# A nanobody against a Salegentibacter SRPBCC family protein

The starting design is a nanobody (VHH) that sets its CDR3 loop against an aromatic, largely helical patch of the target, an SRPBCC family protein from Salegentibacter. Every structure and binding effect described here comes from computation, not measurement.

Target sequence: MESIEHVNYIKAPIAKVYKTLTTKEGLGNVWTKKLKVKPEIGFVNEFDFDEGYITKFKVIELIENNKIVWECIASDEEWVGTKVSFGLSEKDNVTTVTLKHYYWRERTGFYRWCNYNWAMFLYRLKTYIEN

Starting nanobody: QVQLVETGGGLVQPGGSLKLSCAASGSISSFYAVGWYRQAPGKQRELVATMRPSGSINSEDSVKGRFTISRDNAKNTVYLQMNSLKPEDTAVYYCNARDLFFDGTNYWGQGTQVTVSS

Numbering runs sequentially along each chain, with no antibody scheme. The binder's F101 lies among the target's W79, W113, N117 and W118, while its F102 meets the target's W31, M120, F121 and R124. CDR1 touches the target's F110 and W113, and CDR2 reaches its Y53 and D76. Each variant is built on, and compared with, the parent: the best design so far.

## Variant 1

Is there any binding benefit from F31M/D99Y? Yes, a predicted benefit.

In CDR1, the binder's M31 gives up phenylalanine's contact with target F110 but stays against target W113, adding a backbone hydrogen bond to it. In CDR3, D99 rested on W113, whereas Y99 packs against and hydrogen-bonds to target N117. A neutral ring plausibly suits this surface better than a carboxylate, though either substitution could be responsible. Both carry forward.

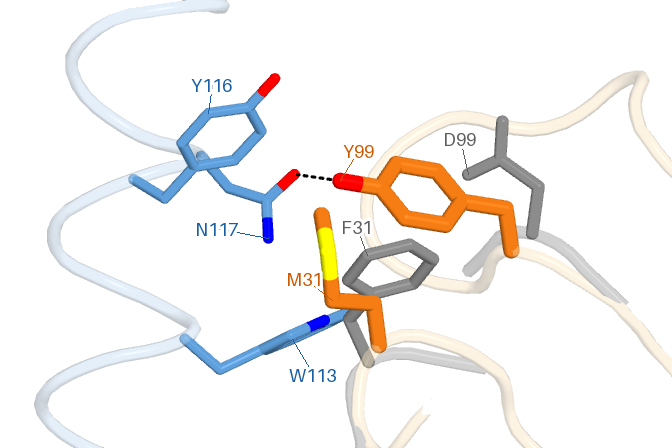
F31M/D99Y near target W113, Y116 and N117, with old side chains gray, new ones orange and target residues blue. Dashes in these pictures mark polar contacts in a single prediction; some don't hold up in repeat predictions, and the text doesn't count them.

## Variant 2

Does Y99V/F101Y bind less well than the parent? Yes, far less well in the prediction.

No reliable pose emerges. Valine cannot supply Y99's hydrogen bond to target N117, and tyrosine at binder position 101 brings a hydroxyl to a tryptophan-rich site. Either could be costly.

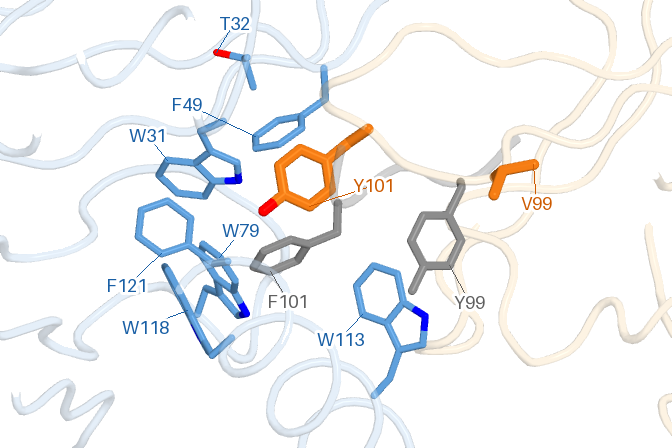
Y99V/F101Y overlaid on the parent's pose, near target W31, W79, W113 and W118.

## Variant 3

Does S54G/Y99N tend to improve or spoil binding? It is predicted to spoil it.

The binder's S54, in CDR2, hydrogen-bonds to target D76 and packs against F110; glycine lacks the hydroxyl and only grazes F110. The binder's N99 merely brushes target W113 and N117. Shorter side chains appear to loosen both loops' hold.

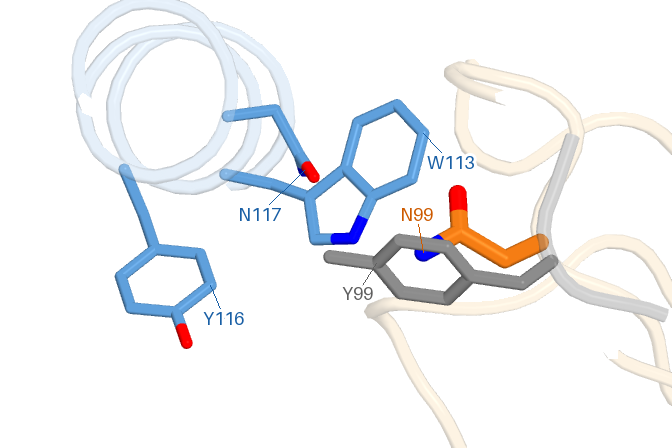
Y99N beside target W113, Y116 and N117.

## Variant 4

What is the binding verdict on P53F/F102Y? Unfavorable: much weaker predicted binding.

In the parent, the binder's P53 in CDR2 rests on target W113, and its F102 lies against target W31, M120, F121 and R124. Added bulk at 53 or a hydroxyl at 102 might disturb this fit, but the variant's pose is too uncertain to say.

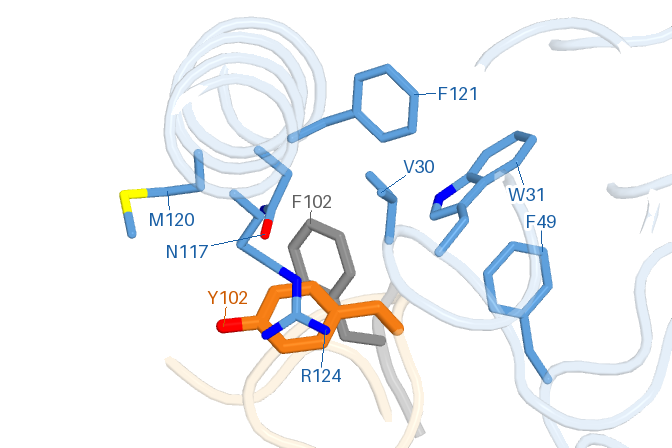
F102Y among target W31, M120, F121 and R124.

## Variant 5

True or false: P53V/F101L binds less tightly than the parent. True, it is predicted to bind far less tightly.

The model finds no convincing placement. Leucine keeps binder position 101 hydrophobic but lacks a flat ring to lay against the target's tryptophans. Shape may therefore matter, although losing the binder's proline beside target W113 could contribute.

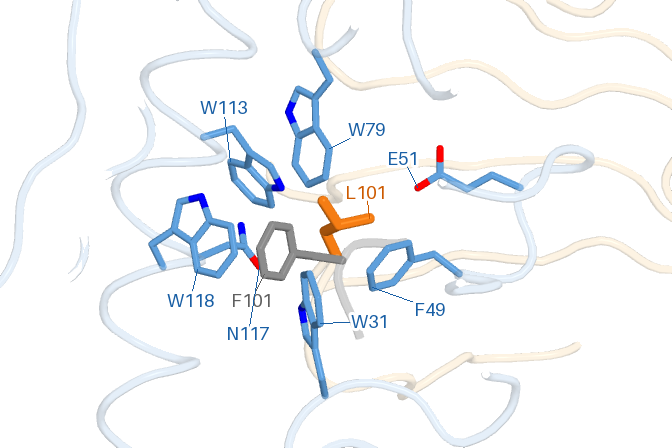
F101L among target W31, W79, W113 and W118.

## Variant 6

True or false: F101Y/F102L would favor binding. False; it is expected to disfavor it.

The binder shifts. Its Y101 leaves the tryptophan cluster, losing the backbone hydrogen bond to target W31, and settles on target M120 and R124, where F102 used to sit. Its L102 only skims R124. New contacts with target F49 and D76 apparently do not compensate.

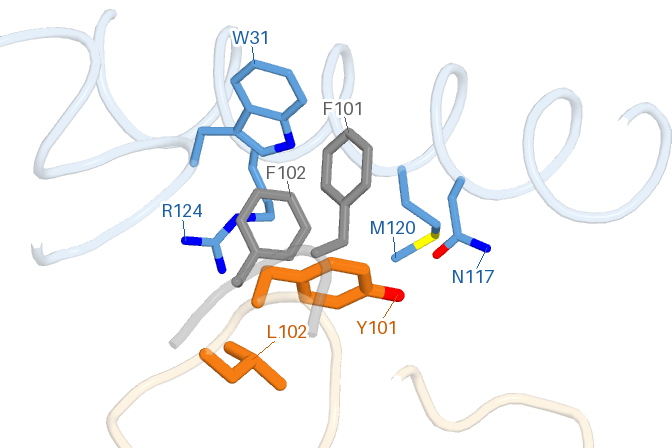
F101Y/F102L near target W31, N117, M120 and R124, with the parent overlaid on the new pose.

## Variant 7

Does F102V bring any binding benefit? None; it is a predicted liability.

This lone substitution leaves no dependable pose, showing that the binder's F102 matters in itself. Valine is hydrophobic too, but probably too short to span target W31, M120, F121 and R124.

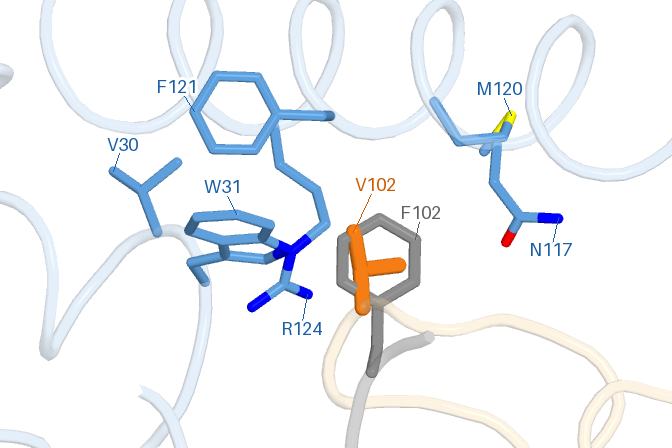
F102V facing target W31, M120, F121 and R124.

## Variant 8

Does S56A/Y99N bind less well than the parent? Yes, according to the model.

The binder's S56, in CDR2, only brushes target D76, and alanine makes no lasting contact. N99 again loses the tyrosine's packing and hydrogen bond with target N117. Since Y99N also appears in variant 3, it is the likelier cause, though it is never tested alone.

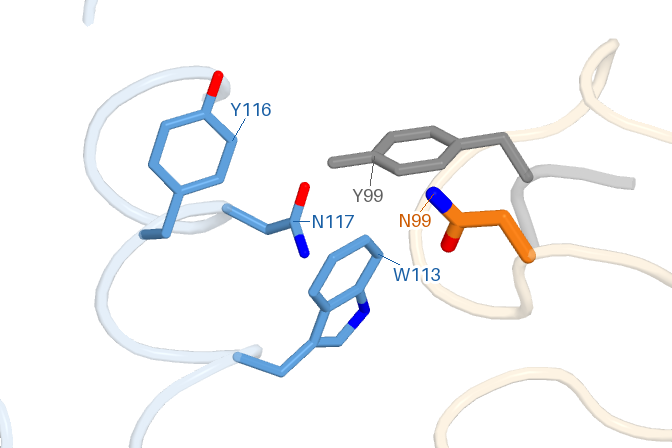
Y99N near target W113, Y116 and N117.

## Variant 9

Is F101T likely to improve or spoil binding? It is predicted to spoil it severely.

The binder's F101 contacts target W31, W79, W113, N117 and W118; with threonine there, no trustworthy pose remains. A small polar side chain presumably leaves this aromatic site unfilled. With nothing else changed, the loss belongs to position 101.

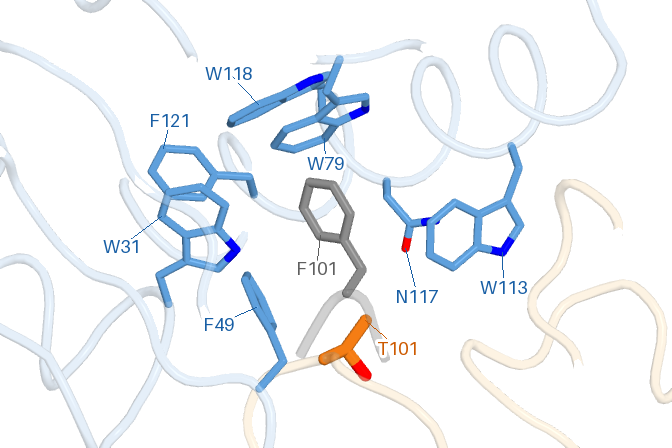
F101T overlaid on the parent's pose, among target W31, W79, W113 and W118.

## Variant 10

What is the verdict on Y99L/F102V? Unfavorable: weaker computed binding.

The pose is again uncertain. Leucine cannot form Y99's hydrogen bond to target N117, but F102V is already harmful alone, so this says little about binder position 99.

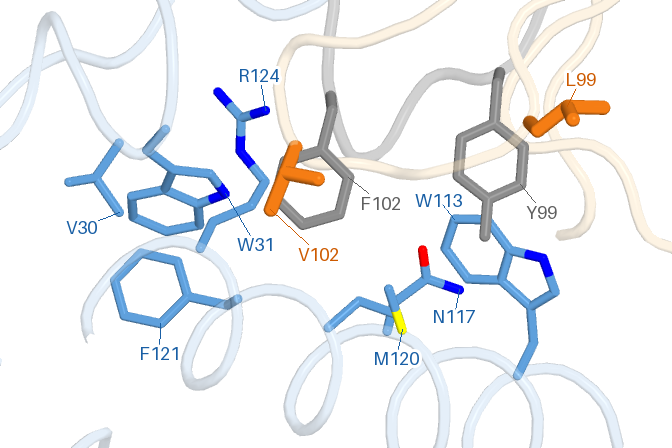
Y99L/F102V near target W31, W113, N117 and F121.

## Variant 11

True or false: P53W binds less tightly than the parent. False; predicted binding is roughly equal.

The binder's W53 trades proline's contact with target W113 for one with G109, and its D103 picks up target T32. This position evidently has room for a large ring, which hints that F102Y is the greater problem in variant 4. With no clear gain, the parent stays.

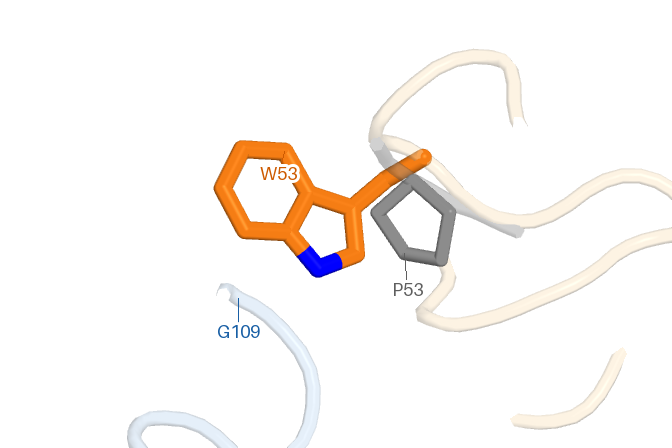
P53W beside target G109, with the parent overlaid on the new pose.

## Variant 12

True or false: F101E/F102L would favor binding. False; the prediction strongly disfavors it.

Both CDR3 phenylalanines are gone, and no credible pose is found. Glutamate would have to shed water to sit among the target's tryptophans, while leucine offers target M120 and F121 less surface.

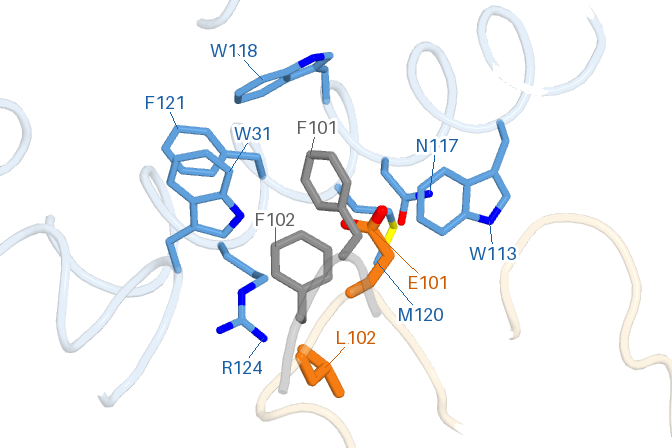
F101E/F102L overlaid on the parent's pose, near target W31, W113, W118 and F121.

## Variant 13

Is any binding benefit expected from Y99K/F102W? None; the pair is a large predicted liability.

The binder cannot be placed reliably. Lysine replaces the ring against target N117 with a flexible, charged chain, and tryptophan may be too bulky between target W31 and F121. Their effects cannot be separated.

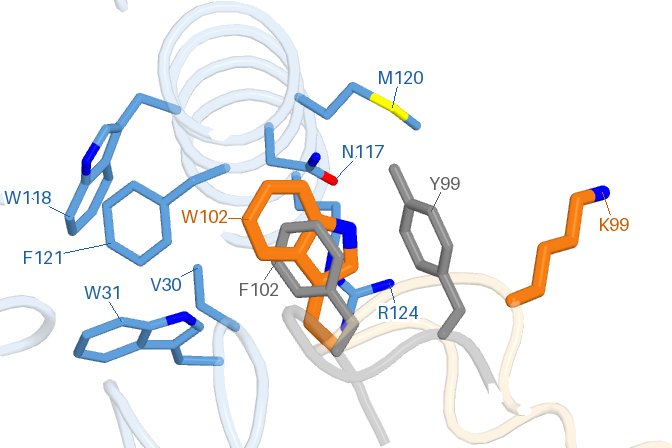
Y99K/F102W near target W31, N117, M120 and F121.

## Variant 14

Does L100P/N106R bind less well than the parent? No, it is predicted to bind far better.

Both positions are in CDR3. The binder's L100 only grazes target F49, whereas P100 packs against target W113 and may stiffen the loop. The binder's N106 has no stable partner, but R106 forms salt bridges with the target's acidic D50 and E51. Nearby, binder L47 and T50 gain packing on E51, and T50 adds a backbone hydrogen bond to target Y53. Either substitution may drive the gain, and both enter the new parent.

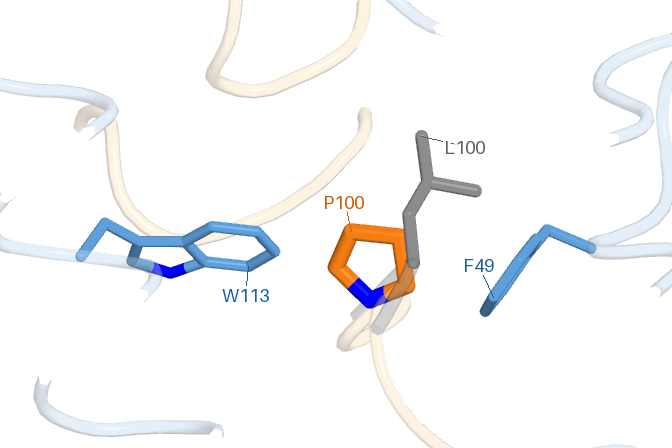
L100P beside target F49 and W113.

## Variant 15

Does P53K/S56T tend to improve or spoil binding? In the model, it spoils it badly.

The binder's K53 leaves target W113 for F110 and forms salt bridges with target D76 and E78. But the pose shifts, and binder M31 loses W113 too. The binder's T56 lacks the hydrogen bonds that S56 makes to target Y53 and D76 in this parent. New charge pairs do not seem to repay the disruption.

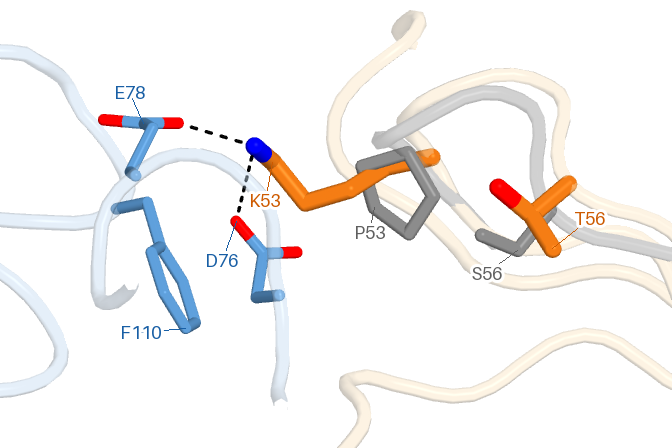
P53K/S56T near target D76, E78 and F110, with the parent overlaid on the new pose.

## Variant 16

How does R98K/F102R fare? Unfavorably, with much weaker predicted binding.

In CDR3, the binder's K98 keeps arginine's hydrogen bond to the target F49 backbone and its salt bridge to E51, and also pairs with D50. The binder's R102, however, loses target W31, M120 and F121 and places its positive charge beside target R124. Lost packing and repulsion make F102R the likelier cause.

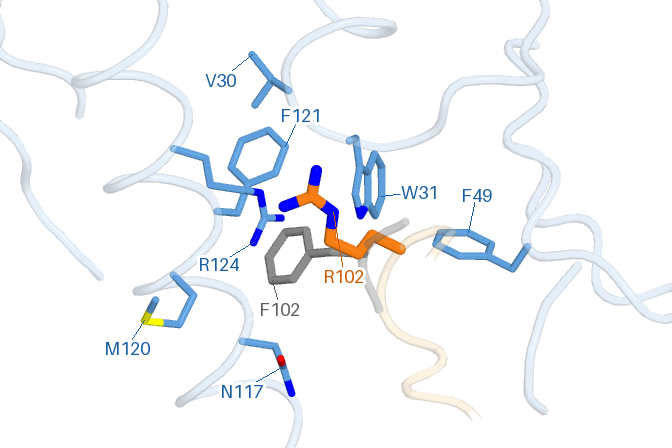
F102R near target W31, M120, F121 and R124.

## Variant 17

True or false: N58Y/R106D binds less tightly than the parent. True, far less tightly by prediction.

The binder's N58, in CDR2, hydrogen-bonds with target E51 and Y53; tyrosine only brushes E51. Binder T50 and S56 also lose their hydrogen bonds to Y53. Meanwhile, the binder's D106 forfeits the salt bridges to target D50 and E51, as expected of an acid facing acids. Both losses probably count.

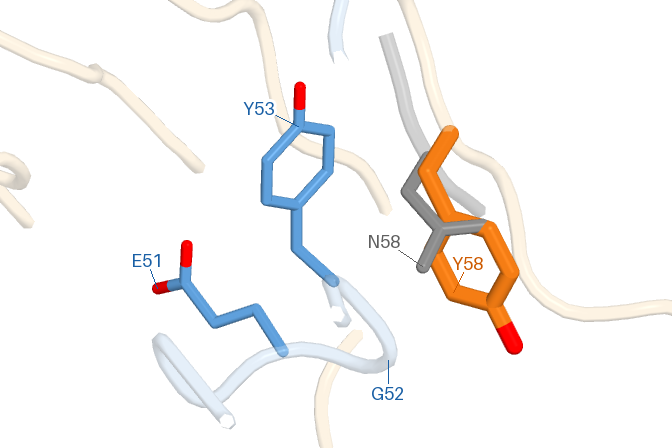
N58Y beside target E51, G52 and Y53.

## Variant 18

True or false: I28P would favor binding. True, as modelled.

Neither isoleucine nor proline at this CDR1 position holds a contact with the target, and binder M31 even loses its packing on target W113. The contacts do not explain the gain, though proline might steady the loop. I28P is kept.

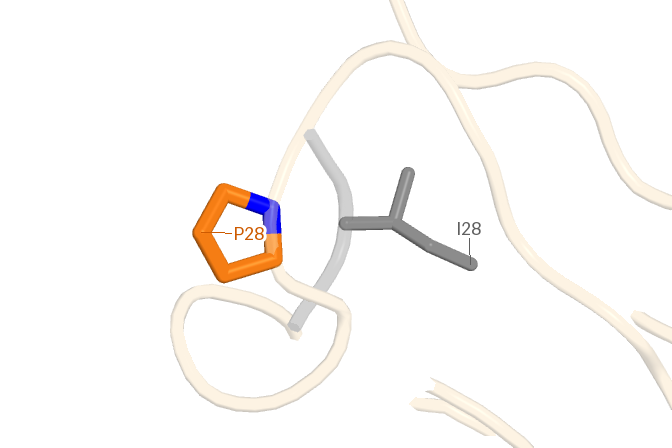
I28P, with no target residue close enough to draw.

## What this target wants from a binder

The best design is variant 18, which carries I28P/F31M/D99Y/L100P/N106R. It has a confidently modelled interface and far better predicted binding than the start.

Final nanobody: QVQLVETGGGLVQPGGSLKLSCAASGSPSSMYAVGWYRQAPGKQRELVATMRPSGSINSEDSVKGRFTISRDNAKNTVYLQMNSLKPEDTAVYYCNARYPFFDGTRYWGQGTQVTVSS

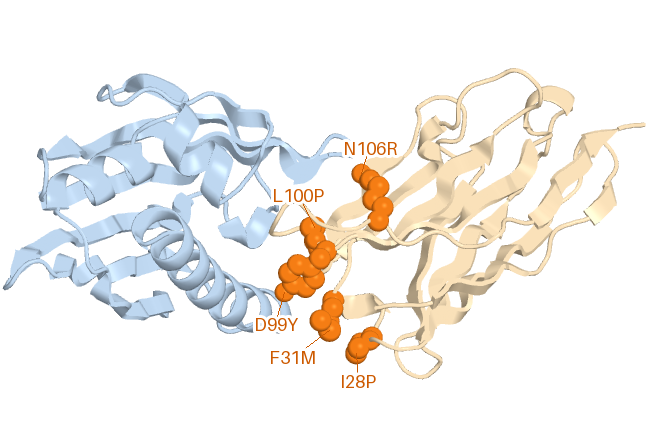
The final complex, with the target pale blue, the binder pale orange and side chains that differ from the start as orange spheres.

Above all, the predictions favor phenylalanines at binder positions 101 and 102, the first among the target's tryptophans and the second against its W31, M120, F121 and R124. Every variant replacing either fares worse, even with another aromatic, although only F101T and F102V are tested alone. Beside them, the favored design has Y99 hydrogen-bonded to target N117 and P100 against target W113.

Toward the target's D50 and E51, the predictions favor positive charge, supplied by binder R98 and R106. In CDR2 they favor small polar side chains, with T50, S54, S56 and N58 hydrogen-bonding along target E51, Y53 and D76. Binder position 53 accepts proline or tryptophan, and proline at 28 helps without a lasting contact.

The changes to avoid, on this computed evidence, are shrinking or charging the phenylalanine pair, placing a positive charge beside target R124 or an acid near D50 and E51, and trading away CDR2's hydrogen bonds.